An arginine on an exposed strand of the target, a bacterial GxxExxY protein, offered its backbone to a 63-residue minibinder, which laid a strand of its own alongside it. Every structure and change in binding described here was computed by modelling the complex, and none was measured.

The target sequence: MQQIQFIYEQLSYRIIGAIYDVYNNLGPGLKEKTYKDAITIALNKLQISFQREWCVKACYSGVVVGKRFFDFLIDNTIVLEIKIGNYYAPQHMKQTNDYLHVSKLKLAILAYFGSDRVRIKRLVNLY

The starting binder: MLQVDIEIRPGKVHNIAVGTPEQLELVADQFIARGAKVRPAEDATPEERAKVEAIVEKVRARQ

Folding the sequences together gives this model.
């Protein structure tokens, strides 16, 4: 009987560690782009491959009917989405989940850079 | 979205969100089998909590 393991456990911990390191060094109140650029540096230092602004397209009958840019696709496996805020945005979570399904990716990490801490949520797609 | 908080070790809580009841069942089954405590997410609405609790109790009953 197969058990589902915690998906990408080691890679996700490395990414989350980088996110905390960025927040601890830069502190709150900066622009979203500043955190993304810092995360880029952190991932490079960890020798983790990634693509920025990765586009996923939803198609019907060969026609693009929707698209979404994810902030990062890491190691071709994990989506990372960066937001400024103290609260998760339900529409952001729903849209991210929809495009995980479209792209057949299994994990998105949502990192919300707040005024007092970073909040991390894992969206899991087991399709 | 259906969300659970998973406590693998005392005080180490991880939030996981999934899109369907079937996916939540698979996630809950995996972690309960490993001895983790699984419960609705702390910030869930009453409606979300009820849905999640029903699924988690179903999984617990199978153990």
């Amino acid at each position: 009987m197969q058990q589902i393991q915690f998906i990408y456990e080691q890679l996700s911990y490395r990414i989350i560690g980088a996110i905390y390191d960025v927040y601890n060094n830069l502190g709150p109140g900066l622009k979203e782009k500043t955190y993304k650029d810092a995360i880029t540096i952190a991932l490079n230092k960890l020798q983790i491959s990634f693509q920025r602004e990765w586009c996923v397209k939803a198609c019907y009958s060969g026609v693009v009917v929707g698209k979404r840019f994810f902030d990062f696709l890491i190691d071709n496996t994990i989506v990372l989405e960066i937001k400024i805020g103290n609260y998760y945005a339900p529409q952001h979570m729903k849209q991210t989940n929809d495009y995980l399904h479209v792209s057949k990716l299994k994990l998105a990490i949502l990192a919300y850079f707040g005024s007092d801490r970073v909040r991390i949520k894992r969206l899991v797609n087991l399709y | 979205m259906l969300q659970v908080d998973i406590e693998i070790r005392p005080g180490k809580v991880h939030n996981i969100a999934v899109g369907t009841p079937e996916q939540l069942e698979l996630v809950a089954d995996q972690f309960i089998a490993r001895g983790a405590k699984v419960r609705p997410a702390e910030d869930a609405t009453p409606e979300e909590r009820a849905k999640v609790e029903a699924i988690v109790e179903k999984v617990r009953a199978r153990q």

That arginine was R122. On the binder's second strand, N15 and A17 made backbone hydrogen bonds to it, and A17 also paired with the target's V124. Binder I16 and V18 lay against V124, while I16 and F31 met the target's F6. From the binder's first helix, Q23 and L26 reached the target's L126, and Q30 reached its I4 and Q5. The binder's M1 and Q3 rested on the target's helical M93.

The first step was Q30E, in the binder's first helix, where the glutamine lay against the target's I4 and Q5 and hydrogen-bonded to their backbone. Predicted binding was unchanged, and the substitution was not kept. Glutamate, which lacks the amide donor, only grazed the target's Q3. Elsewhere, binder A17 met target L123 and binder E42 formed a salt bridge with target R117, which may have offset the loss.

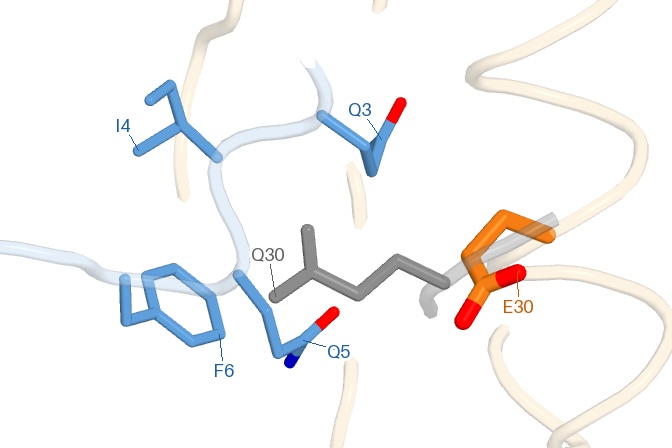
Binder Q30E beside target Q3, I4, Q5 and F6, with the old side chain in gray, the new one in orange and target residues in blue. Throughout, dashed lines are the polar contacts of just the one model drawn; a bond that most other predictions lack is treated as absent in the text.

Next, F31K replaced a ring on the same helix that had rested against the target's F6. This reduced predicted binding, so F31 stayed. The variant could not be placed on the target with confidence. A charged, flexible lysine was probably a poor partner for a nonpolar aromatic surface.

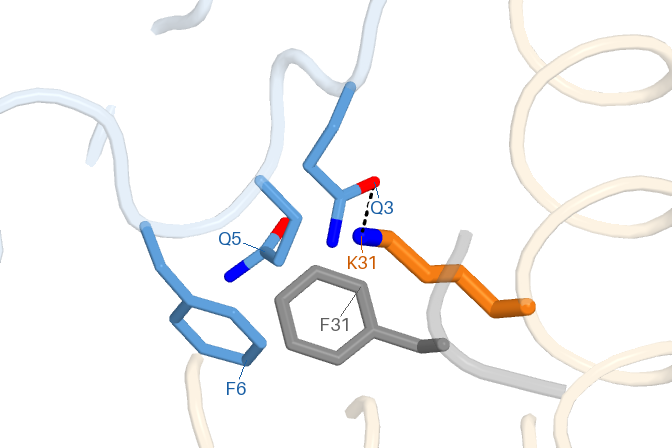
Binder F31K with target Q3, Q5 and F6.

G19A added a methyl group in the loop after the binder's second strand, where glycine had only brushed the target's N97 and V124. Predicted binding stayed level, and glycine was retained. The alanine touched target Y127, and the bridge from binder E42 to target R117 appeared. However, binder V18 left target V124, and target L126 lost its hydrogen bond from Q23 and its contact with L26. Gains and losses seemed to cancel.

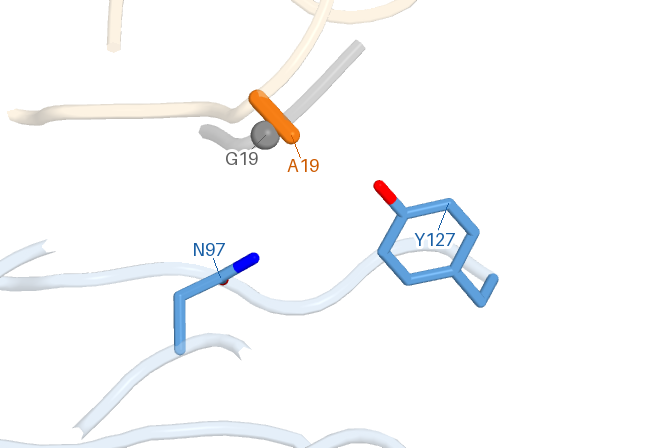
Binder G19A with target N97 and Y127.

A17E changed the binder strand residue whose backbone paired with the target's R122 and V124. Predicted binding was reduced, and alanine remained. No reliable arrangement of the complex emerged. Although glutamate has the same backbone groups, its larger, charged side chain may have been hard to accommodate where the strands met.

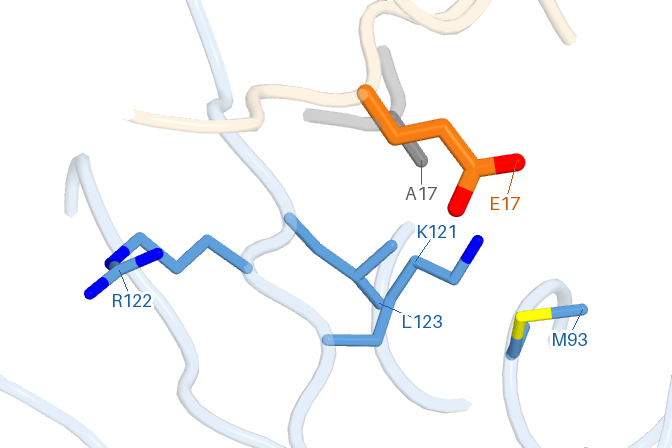
Binder A17E with target M93, K121, R122 and L123.

On the same strand, N15R replaced an asparagine that touched and hydrogen-bonded to the target's K121 and paired with the backbone of R122. The result was reduced predicted binding, and the substitution was dropped. With no dependable model of the bound variant, the cause was uncertain, though the bulky guanidinium group may have fitted badly.

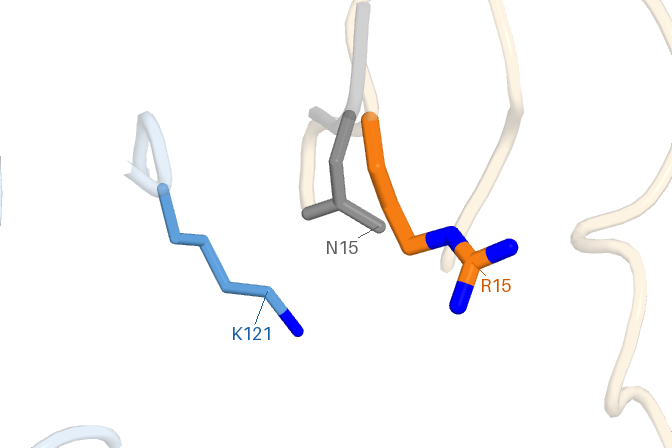
Binder N15R with target K121.

N15M then put an uncharged, nonpolar chain in place of that same asparagine beside the target's K121 and R122. Predicted binding was again reduced, and the starting sequence remained the best design so far. This variant also lacked a trustworthy placement. Since methionine is neutral, charge repulsion could not account for both results.

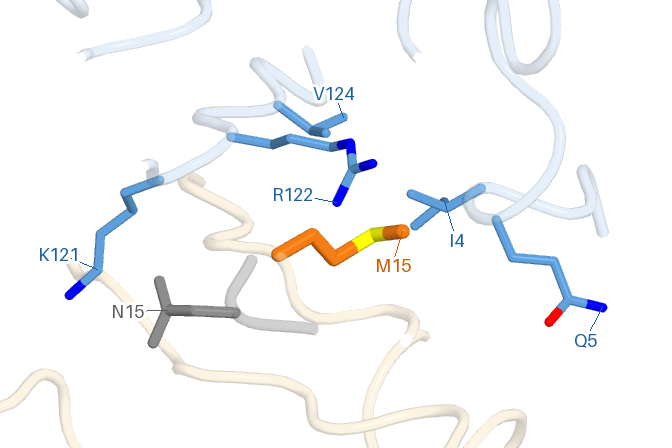
Binder N15M with target I4, Q5, K121, R122 and V124.

In the binder's first strand, Q3A shortened a glutamine that lay on the target's M93 and K121 and hydrogen-bonded to the latter. It left predicted binding about the same and was not adopted. Alanine scarcely reached K121, and binder V18 lost target V124, while binder H14 and D43 gained contacts with target F6 and Y88, respectively. The glutamine's interactions were apparently replaceable.

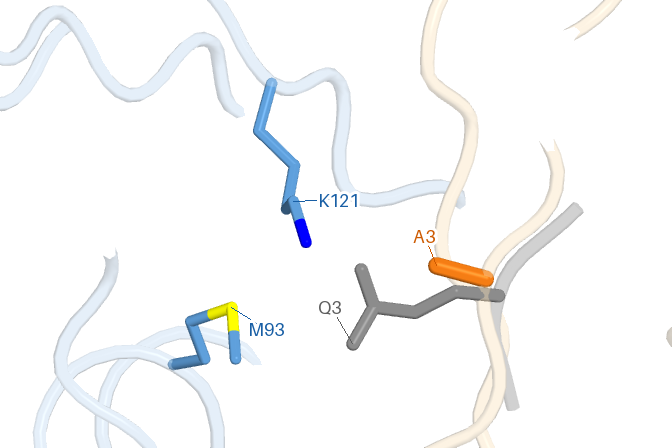
Binder Q3A with target M93 and K121.

V56L enlarged a residue in the binder's second helix that had no lasting contact with the target. Predicted binding improved, making this the best design so far. Leucine made no lasting contact either, although binder F31 now touched target Q5. An adjustment of the binder's internal packing was possible, but the contacts did not clearly explain the gain.

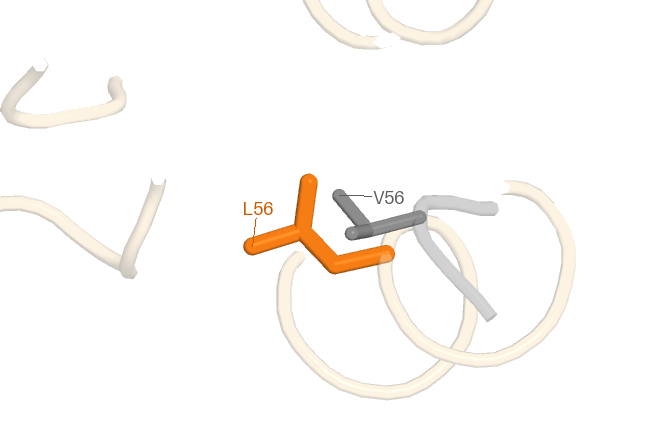
Binder V56L, with no target residue near enough to draw.

With L56 in place, Q30E was tried again, the binder's glutamine now lying against the target's Q3. This time predicted binding was reduced, and glutamine stayed. The glutamate rested on target F6, where a carboxylate pressed against a nonpolar ring may have been costly.

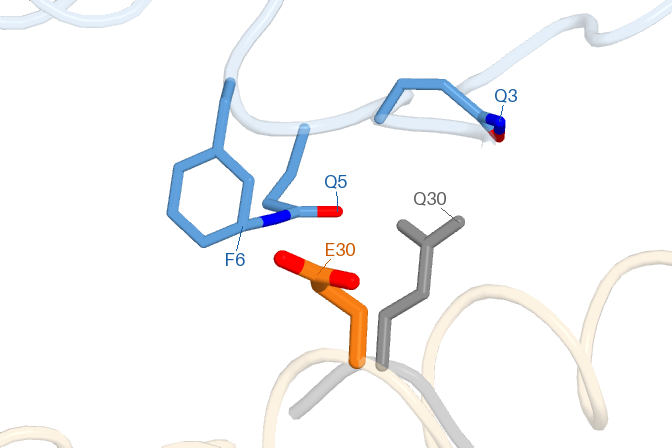
Binder Q30E with target Q3, Q5 and F6.

N15K returned to the binder asparagine that touched the target's K121 and paired with R122. It improved predicted binding and was carried forward with L56. Lysine kept both interactions despite bringing a like charge near K121, which lost its packing with binder Q3 and a salt bridge with binder D43. Meanwhile, binder H14 gained a hydrogen bond to target Y13 and settled against Y13 and R122. The benefit may have come through this neighbor. Neither charge nor length alone explained it, given the arginine and methionine results, although those preceded V56L.

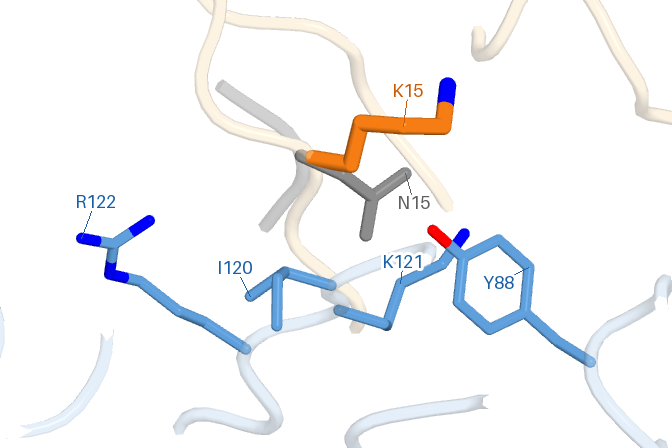
Binder N15K with target Y88, I120, K121 and R122.

H14N then exchanged that binder histidine, hydrogen-bonded to the target's Y13 and lying against Y13 and R122, for a small amide. Predicted binding was greatly reduced, so histidine was retained. No convincing bound structure was found. Asparagine can still form hydrogen bonds, which suggested that the ring's packing surface was the more important loss.

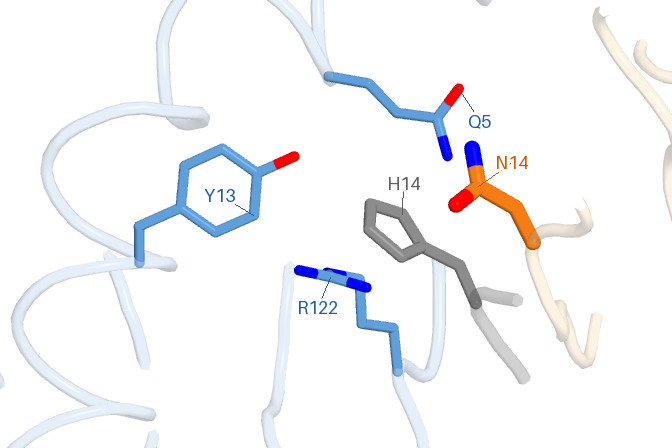
Binder H14N with target Q5, Y13 and R122.

Q30T placed a short, branched residue in the binder's first helix, where glutamine by now had no consistent target partner. There was no appreciable change in predicted binding, and threonine was not kept. It found no partner either, which probably explained the indifference. Binder Q23 lost a contact with target N125 at little apparent cost.

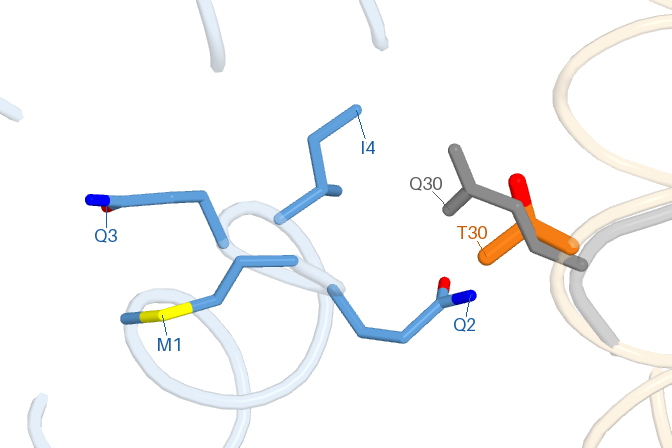
Binder Q30T with target M1, Q2, Q3 and I4.

Q30E came up again, now alongside K15 and L56, replacing the same unengaged glutamine. Here predicted binding improved, and E30 joined the best design so far. Glutamate only skimmed the target's F6, and binder Q23 again lost target N125, so the contacts offered no clear reason. One substitution had now been neutral, harmful and helpful in three different backgrounds.

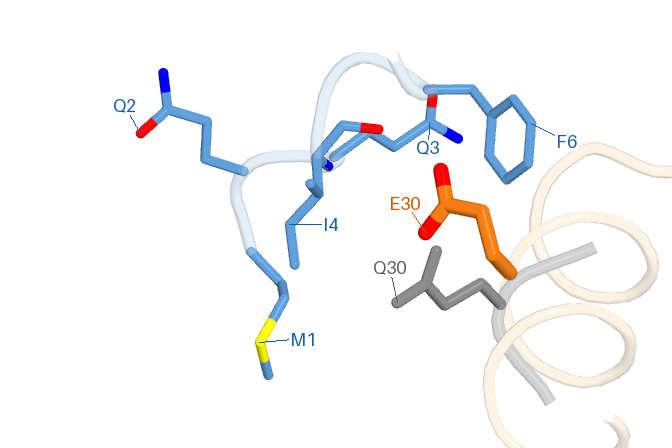
Binder Q30E with target M1, Q2, Q3, I4 and F6.

E22Q removed the charge from a residue early in the binder's first helix that leaned on the target's Y127. Predicted binding was essentially unchanged, and E22 stayed. Glutamine held no regular contact with the target, suggesting that this touch on Y127 had contributed little.

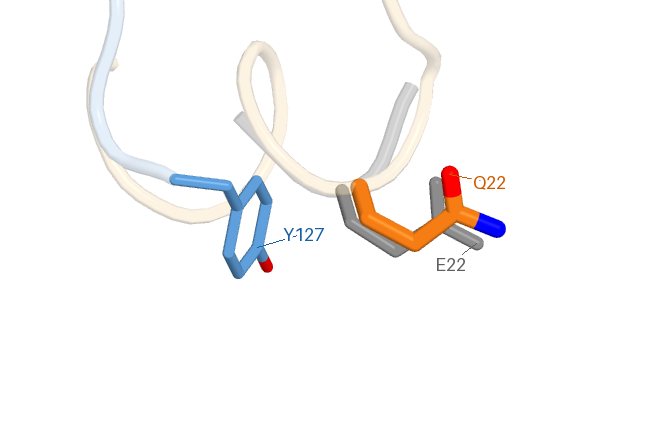
Binder E22Q with target Y127.

H14M revisited the binder histidine that hydrogen-bonded to the target's Y13 and contacted both Y13 and R122. The step improved predicted binding, and methionine was kept. It lay against both residues without the hydrogen bond. Its flexible, nonpolar chain probably suited the tyrosine ring and the hydrocarbon part of the arginine, surfaces that the shorter, polar asparagine would have covered poorly.

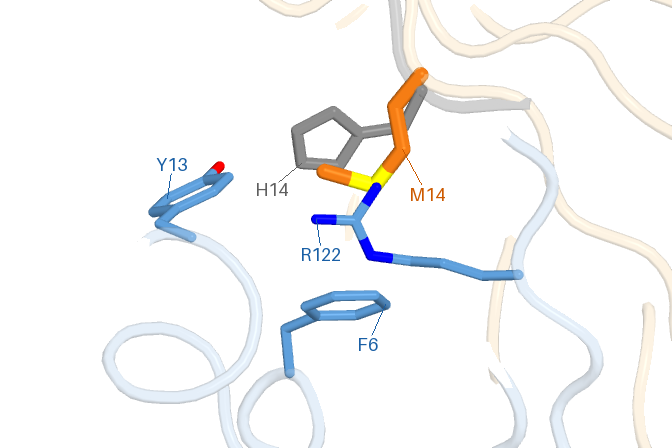
Binder H14M with target F6, Y13 and R122.

E30F introduced an aromatic ring where the binder's glutamate now rested on the target's Q5. Predicted binding was sharply reduced, and glutamate remained. Phenylalanine met target F6, but the binder shifted as a whole. Its V18 left target V124, its R34 lost a salt bridge with target E9, and its K15 charge moved away from target K121. The local contact apparently came at the expense of the wider fit.

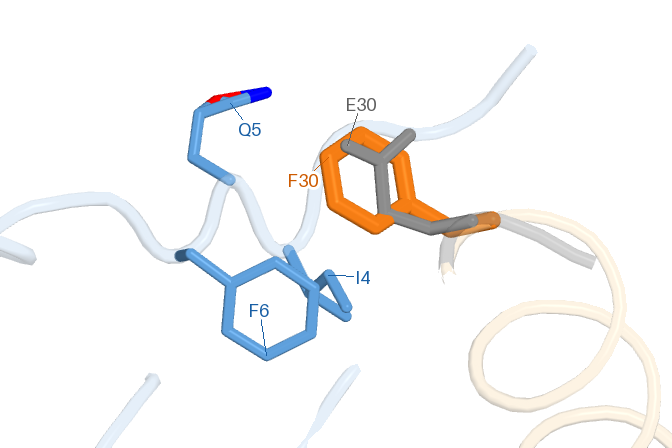
Binder E30F with target I4, Q5 and F6.

V27A trimmed a valine in the binder's first helix that lightly touched the target's I4, V124 and L126. This reduced predicted binding, so valine was retained. Alanine kept only a faint contact with L126. The valine may have filled space among these nonpolar residues or supported the helix against the binder's own strands.

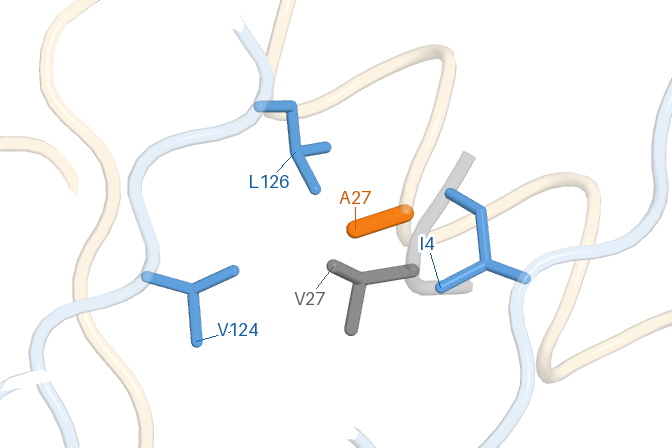
Binder V27A with target I4, V124 and L126.

The best design overall combined V56L, N15K, Q30E and H14M, and its predicted binding was greatly improved over the start, with a confidently modelled interface.

The final binder: MLQVDIEIRPGKVMKIAVGTPEQLELVADEFIARGAKVRPAEDATPEERAKVEAILEKVRARQ

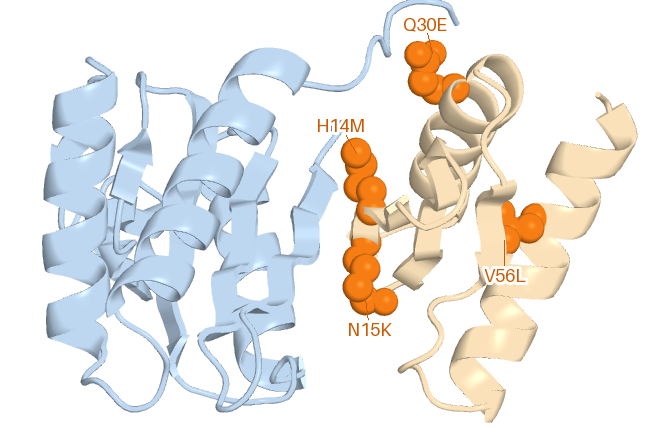
The whole final complex, with the target in pale blue, the binder in pale orange and side chains that differ from the start as orange spheres.

Against this target, the predictions favored a binder strand, positions 14 to 18, paired with the backbone of the target's R122 and V124. They preferred methionine at 14 to cover target Y13 and R122, lysine at 15 lying along target Y88 and K121, and a small alanine at 17. Nonpolar I16 and V18 covered target V124, though neither was varied. Also untested were binder Q23 and L26 against target L126, and the salt bridges from binder R34 and D43 to target E9 and K121.

In the binder's first helix, the predictions favored nonpolar bulk at 27 and 31, with glutamate at 30 helping only once K15 was present. Leucine at 56 helped from outside the interface. They disfavored a short polar residue at 14, arginine or methionine at 15, glutamate at 17, alanine at 27, an aromatic ring at 30 and lysine at 31.